Student: The target is a stress-response A/B barrel domain-containing protein from Phycisphaerae: MMNQSRTTWILMSLVATVLAVGCTPSRPARINHIVFFKLKNPEDRAELIADCDRDLAGIPGVTSYFCGIHGDYGRDIVDSNYDVGFYVGFETDEAYENYLTDPRHVAVVQKWKPRWEWIRIADVIDDSP

The starting design is a 91-residue minibinder: QKLSPIEALGAALKAYNMSEKVDNPDEIVDLVYTDADGKTKTKRMSQKEAYRAGAFILLKNYGVTFDGKLFKDMSDSEAKKTFLDFRDTLI

Backbone model:
């Protein structure tokens, strides 16, 4: 009884310690490619998000991804003048270059270029060790 | 293997990007290609020019369109402007 009780407490304590260490968030990628879309027809937002989810998120070399709409939390300083926010992360320049010319990506650009009013692109390099 | 139009567009973009990254852009090389009639052609040009010519050969020969218009049916100036404008809008 006493030997089992001490063993059980030791194992639970070790598991809790490991779980606490594992909760620290990691940086998503070295190259963070961010695109904001303003669409000619804002009702197309859901279709664009679905196309990005289906065709872009799984392109080889993409290590992190999101795609969504503007969030409204009642803060006037937050830019709301776009319809879709898009993000892909890469670890290498080669992965990023291959993504840009991948047929899946090129097809999405062909479909959507005539349907956006403008895009704004930011590449954010995170070289943190 | 026969490329689809979308695959050819991707390959053309890749070739054009390589033209901007060549270490020896003025080095003369042989460009060997198959024209629209299936005939093998060879041209000597700089390495930079060869990548760009190869890109445009792909666009002309594999049924690539922009806004429903075949690349091969465009004038040279229209074709170049159209391709570079598309390249500048990759996401």
């Amino acid at each position: 009884m006493m030997n089992q009780s001490r063993t059980t407490w030791i194992l639970m304590s070790l598991v809790a310690t490991v779980l606490a260490v594992g909760c620290t968030p990691s940086r998503p990628a070295r190259i963070n490619h961010i695109v904001f879309f303003k669409l000619k027809n804002p009702e197309d937002r859901a279709e664009l998000i679905a196309d990005c989810d289906r065709d872009l998120a799984g392109i080889p070399g993409v290590t992190s991804y999101f795609c969504g709409i503007h969030g409204d939390y009642g803060r006037d300083i937050v830019d709301s003048n776009y319809d879709v926010g898009f993000y892909v992360g890469f670890e290498t320049d080669e992965a990023y270059e291959n993504y840009l010319t991948d047929p899946r990506h090129v097809a999405v650009v062909q479909k959507w270029k005539p349907r956006w009013e403008w895009i704004r692109i930011a590449d954010v390099i995170d070289d943190s060790p | 293997q026969k490329l689809s139009p979308i695959e050819a567009l991707g390959a053309a973009l890749k070739a054009y990007n390589m033209s901007e990254k060549v270490d020896n852009p003025d080095e003369i090389v042989d460009l060997v290609y198959t024209d629209a009639d299936g005939k093998t052609k060879t041209k000597r040009m700089s390495q930079k020019e060869a990548y760009r010519a190869g890109a445009f050969i792909l666009l002309k020969n594999y049924g690539v369109t922009f806004d429903g218009k075949l690349f091969k049916d465009m004038s040279d100036s229209e074709a170049k402007k159209t391709f570079l404008d598309f390249r500048d809008t990759l996401i």

How does it sit on the target?

Tutor: All the structures and binding effects here are computed predictions, with no laboratory measurement behind them. The binder's first helix lies along a helical stretch of the target. Its Ile6, Glu7, Leu9, Leu13 and Lys14 together cover target Thr101, Pro103, Val106, Ala107 and Gln110, and its Lys21 forms a salt bridge with target Glu97.

From the third helix, binder Phe86 and Thr89 rest on the target's surface from Val106 to Trp116. The binder ends in a loop, where Leu90 meets target Leu100, His105 and Val109, and Ile91 reaches the target's strand residues Val35 and Phe37. This design is our first template, and any variant that outranks the template replaces it.

Student: In the first round, does T65S improve or worsen predicted binding?

Tutor: Neither; it looks neutral, so Thr65 stays. This binder loop residue hydrogen-bonds to target Gln110 through its backbone. Serine keeps that bond, which probably explains why losing a side-chain methyl group matters little.

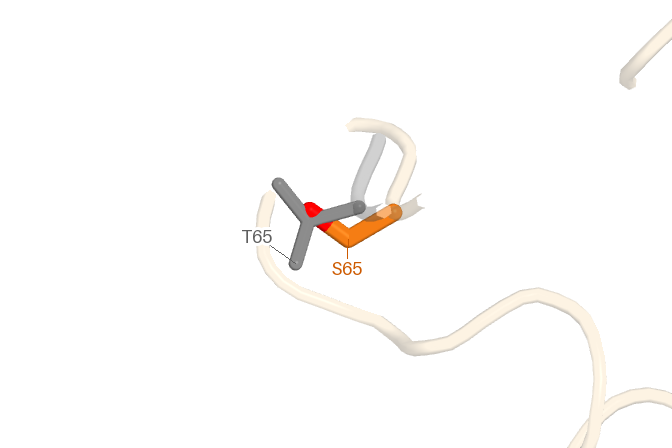
T65S is shown with the old side chain gray and the new one orange; target residues, blue in close-ups, are too distant to appear here. In every panel, a dashed line is a polar contact in that particular model; the text follows the consensus of the predictions, so the two can differ.

Student: Is the T89S variant modelled as a stronger or weaker binder than the template?

Tutor: Stronger, and it becomes the template. Binder Thr89 touches target Lys113 and Trp116, whereas serine in this model touches only Lys113. The contacts don't explain the gain, though a small, unbranched side chain may fit more easily at the end of the third helix.

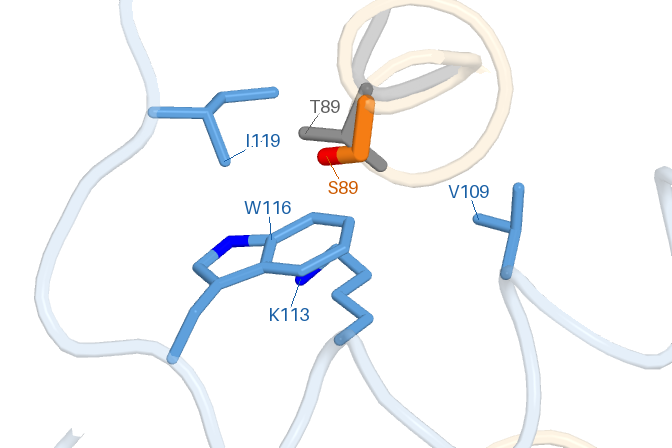
T89S is shown with target Val109, Lys113, Trp116 and Ile119.

Student: How does predicted affinity change with L90V?

Tutor: It falls, so Leu90 stays. From the binder's terminal loop, leucine spans target Leu100, His105 and Val109, while valine reaches only His105. Binder Ile6 also loses a contact it has with target Gln110 in the template. Valine is hydrophobic too, but seems too short for this patch.

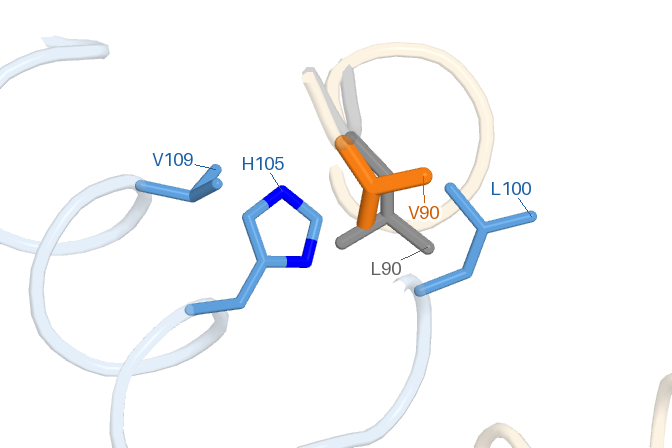
L90V is shown with target Leu100, His105 and Val109.

Student: Is I6V expected to improve or worsen binding?

Tutor: To improve it, and Val6 joins the template. In the binder's first helix, isoleucine lies against target Pro103, Ala107 and Gln110. Valine keeps the first two and trades Gln110 for Val106. The smaller side chain plausibly settles more snugly onto the nonpolar part of this surface.

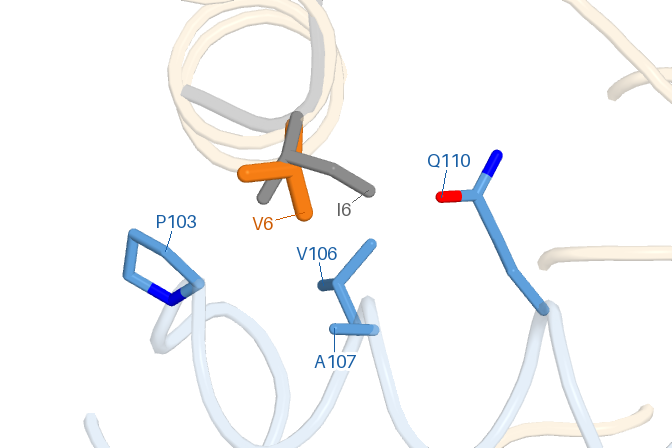
I6V is shown with target Pro103, Val106, Ala107 and Gln110.

Student: Does Y51K make a stronger or weaker binder in the predictions?

Tutor: Neither; it is about on par, and the template keeps Tyr51. This position is in the binder's second helix, where neither tyrosine nor lysine makes lasting contact with the target. That is probably why so large a chemical change passes unnoticed.

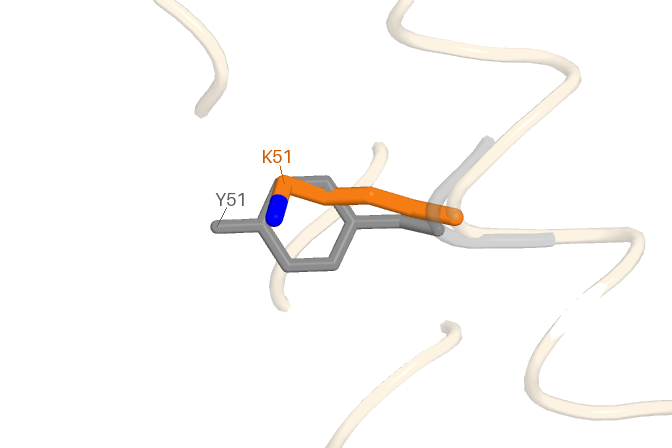
Y51K is shown with no target residue near enough to draw.

Student: What happens to predicted affinity with F86E?

Tutor: It falls, and the substitution is dropped. Binder Phe86, in the third helix, covers target Val106, Val109 and Gln110. Glutamate gives these up for a salt bridge with target Lys113. Binder Val6 also loses target Val106, and binder Leu90 loses target Val109. A charge pair apparently cannot replace a ring that covers nonpolar surface and may steady its neighbours.

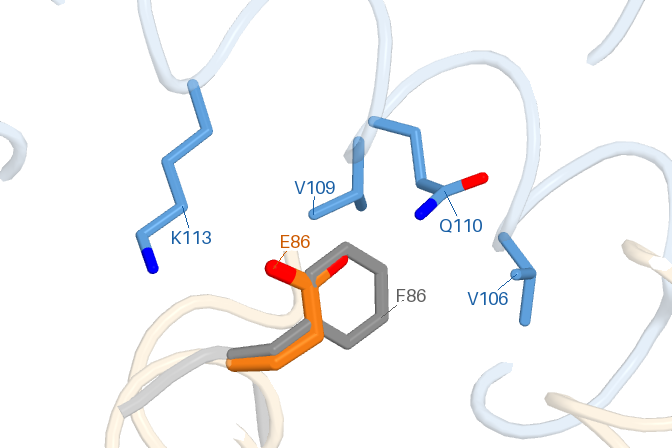
F86E is shown with target Val106, Val109, Gln110 and Lys113.

Student: Does K41S help or hurt modelled binding?

Tutor: Neither, so Lys41 remains. It sits on the binder's second strand without a consistent target contact, and the same holds for serine. The interface appears to have nothing to gain or lose from the swap.

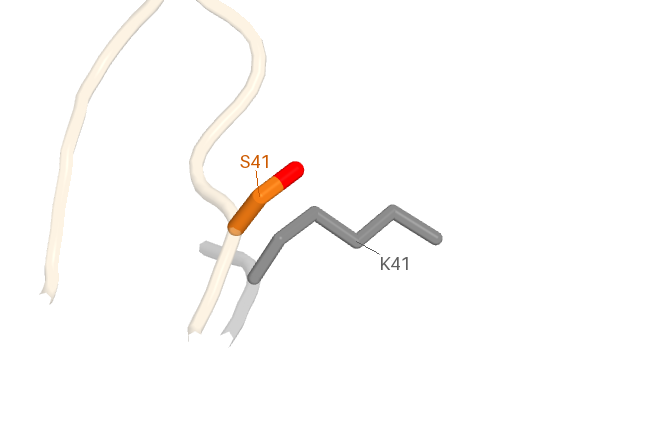
K41S is shown with no target residue within drawing range.

Student: Is the S89E variant predicted to bind more strongly or more weakly?

Tutor: More weakly, so Ser89 stays. In the current template, this binder serine touches both Lys113 and Trp116 of the target. Glutamate stays against Lys113 and adds a salt bridge to it, but leaves Trp116. An exposed salt bridge often earns little, and here it may not repay the cost of fitting a longer, charged side chain.

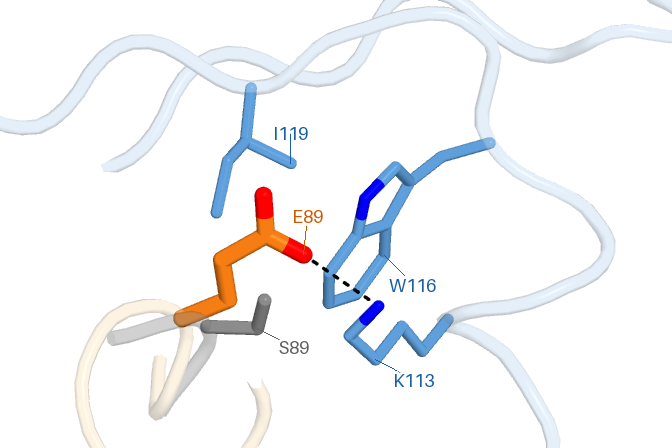
S89E is shown with target Lys113, Trp116 and Ile119.

Student: Describe the change in predicted affinity from I91Q.

Tutor: It falls, and the template is unchanged. The binder's last residue, Ile91, nestles among target Val35, Phe37, His105, Val109 and Trp116, while its backbone hydrogen-bonds to Tyr99 and His105. Glutamine keeps those bonds and most of the packing, losing that against His105. The likely cost is placing a polar amide in a largely hydrophobic pocket.

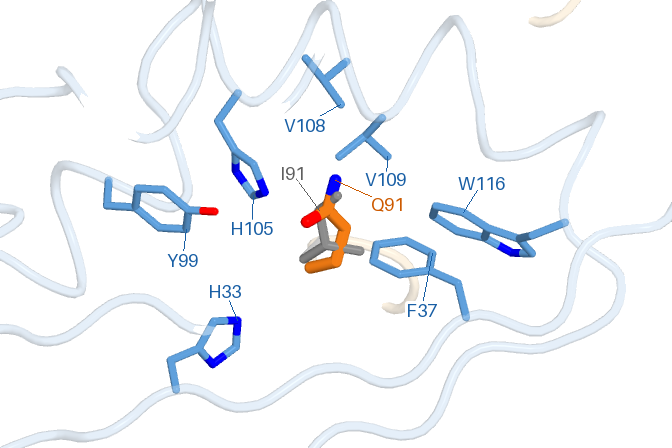
I91Q is shown with target residues including Phe37, Tyr99, His105, Val109 and Trp116.

Student: Can you tell me whether D67N improves or worsens computed binding?

Tutor: It looks neutral, and Asp67 is retained. This binder loop residue only grazes target Pro114, as does asparagine. Its negative charge seems to matter little at the edge of the interface.

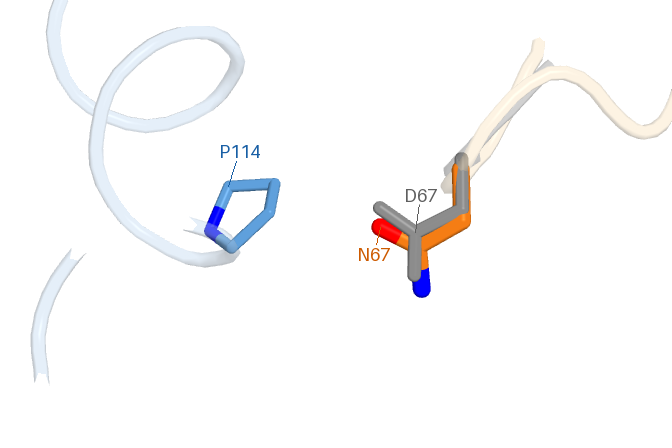
D67N is shown with target Pro114.

Student: Is L90K expected to be a stronger or weaker binder than the template?

Tutor: Far weaker, so leucine stays. Lysine in the binder's terminal loop still reaches target Leu100 and His105 but loses Val109, and binder Val6 comes away from target Pro103 and Val106. A charge on this nonpolar patch may disturb the wider fit. Taken with the valine result, this suggests that position 90 needs both reach and hydrophobicity.

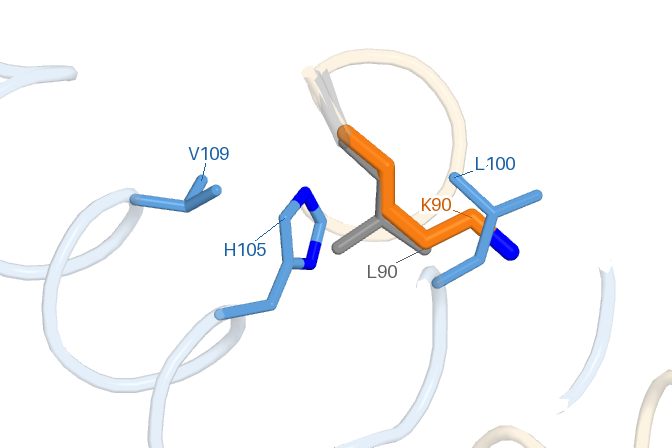
L90K is shown with target Leu100, His105 and Val109.

Student: What does E7R do to predicted affinity?

Tutor: It falls sharply, and Glu7 is kept. In the binder's first helix, glutamate leans on target Pro103. The arginine variant cannot be placed reliably on the target, so there are no trustworthy new contacts to explain the drop. Reversed charge or extra bulk could be responsible, but both are guesses.

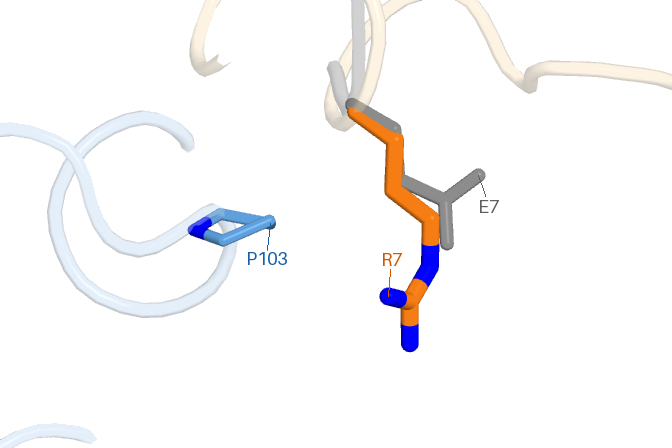
E7R is shown near target Pro103, with the variant laid onto the earlier design's pose.

Student: Does S89P improve or worsen predicted binding?

Tutor: It worsens it greatly, and the template keeps serine. Both residues touch target Lys113 and Trp116, so the contacts don't account for it. Proline lacks a backbone amide hydrogen and restricts the chain's shape, so it may strain the end of the binder's third helix, just ahead of the terminal loop.

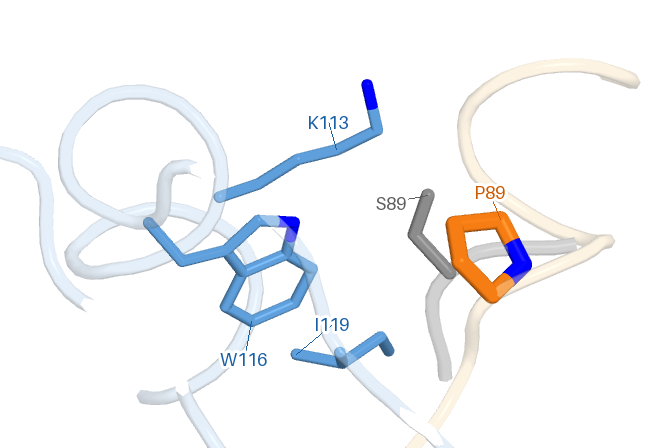
S89P is shown with target Lys113, Trp116 and Ile119.

Student: Is the I91W variant a stronger or weaker binder in the model?

Tutor: Stronger, and Trp91 enters the template. Like isoleucine, it lies against target Val35, Phe37, Val109 and Trp116. It gives up the packing against His105 but extends to Leu48, Leu56, Val108, Trp112 and the target's own Phe86. Its backbone keeps the hydrogen bonds to target Tyr99 and His105 and adds one to His33.

The pocket seems to have hydrophobic room that isoleucine leaves empty. That reading fits both the gain from a large aromatic ring and the loss with polar glutamine.

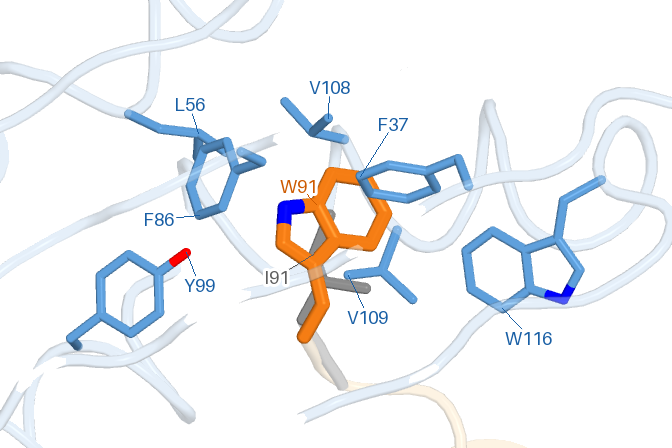
I91W is shown with target Phe37, Leu56, Phe86, Tyr99, Val108, Val109 and Trp116.

Student: How does predicted affinity respond to E7V?

Tutor: It holds steady, so Glu7 remains. Valine rests on target Pro103 just as the binder's glutamate does. A negative charge therefore seems unnecessary here, and the arginine result more likely reflects something arginine brings, such as its positive charge or length.

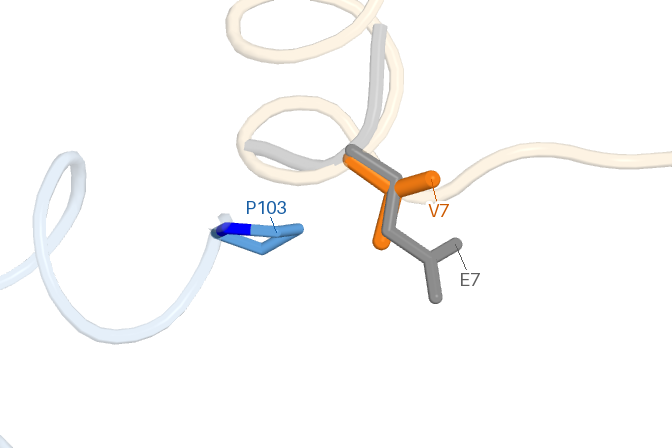
E7V is shown with target Pro103.

Student: Is K21R expected to help or hurt binding?

Tutor: Neither, and Lys21 stays. From the binder's first helix, lysine and arginine each form a salt bridge with target Glu97. Either positive side chain appears to serve.

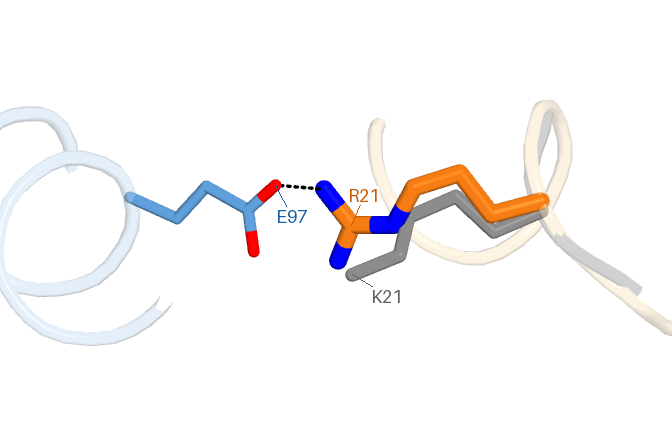
K21R is shown with target Glu97.

Student: Is D85N predicted to bind more strongly or more weakly than the template?

Tutor: About equally, so it isn't carried forward. Binder Asp85, in the third helix, has a salt bridge with target Lys113, and asparagine makes a hydrogen bond to the same lysine. A neutral polar partner seems to do about as well as a charged one.

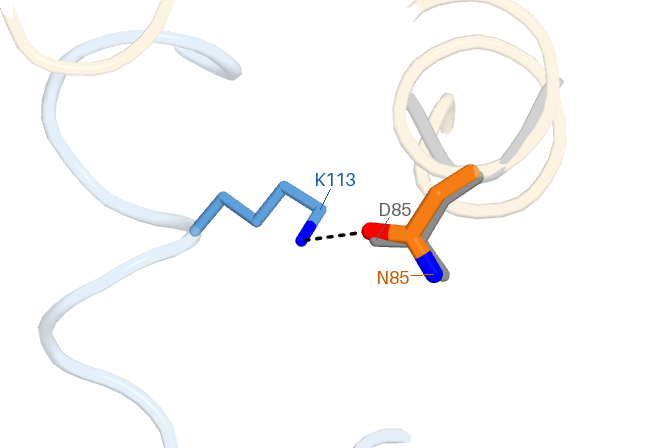
D85N is shown with target Lys113.

Student: What change in predicted affinity comes with L9F?

Tutor: It stays about level, and Leu9 is kept. Both side chains reach from the binder's first helix to target Val106 and Gln110. Elsewhere, binder Phe66 now touches target Lys113 and binder Ser89 hydrogen-bonds to it, but these added contacts bring no evident advantage.

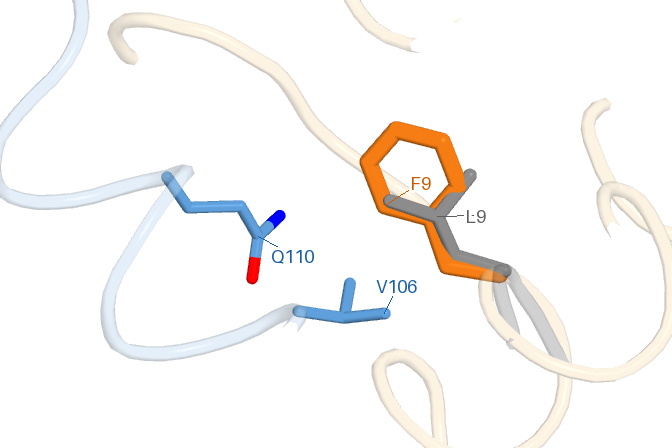
L9F is shown with target Val106 and Gln110.

Student: Which design comes out best over all the rounds?

Tutor: The one carrying I6V/T89S/I91W, each adopted in its own round. It ranks far above the starting design, and its interface is predicted with confidence.

Its sequence is: QKLSPVEALGAALKAYNMSEKVDNPDEIVDLVYTDADGKTKTKRMSQKEAYRAGAFILLKNYGVTFDGKLFKDMSDSEAKKTFLDFRDSLW

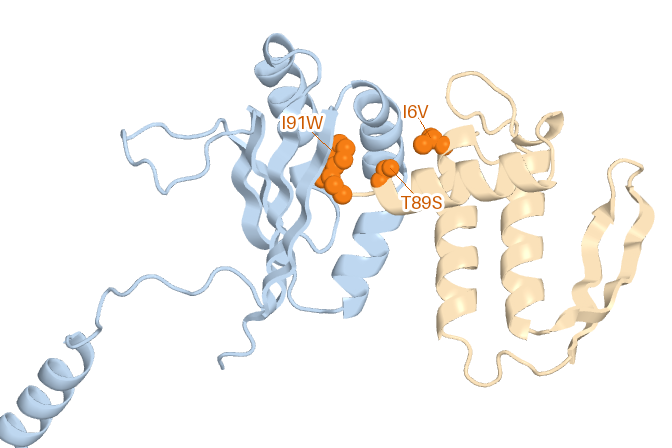
The whole final complex is shown with the target pale blue, the binder pale orange and the side chains changed by I6V/T89S/I91W as orange spheres.

Student: So what does this target want from a binder?

Tutor: The predictions favor a large aromatic anchor at binder position 91, with tryptophan filling the pocket between the target's strands and helices and its backbone bonding to target His33, Tyr99 and His105. Beside it, they favor binder Leu90 and Phe86, hydrophobic side chains big enough to cover the surface around target Val109. Smaller residues do best at binder positions 6 and 89, with valine against target Pro103, Val106 and Ala107, and serine beside target Lys113 and Trp116.

Other binder contacts are more forgiving. Position 7 accepts glutamate or valine, 9 leucine or phenylalanine, 21 lysine or arginine, and 85 aspartate or asparagine. Binder Leu13 and Lys14 rest on target Thr101, but their preferences are untested.

On the binder, the predictions argue against glutamine at 91, a shorter side chain at 90, and glutamate at 86 or 89, even though it gains a salt bridge. They weigh most heavily against lysine at 90, proline at 89 and arginine at 7.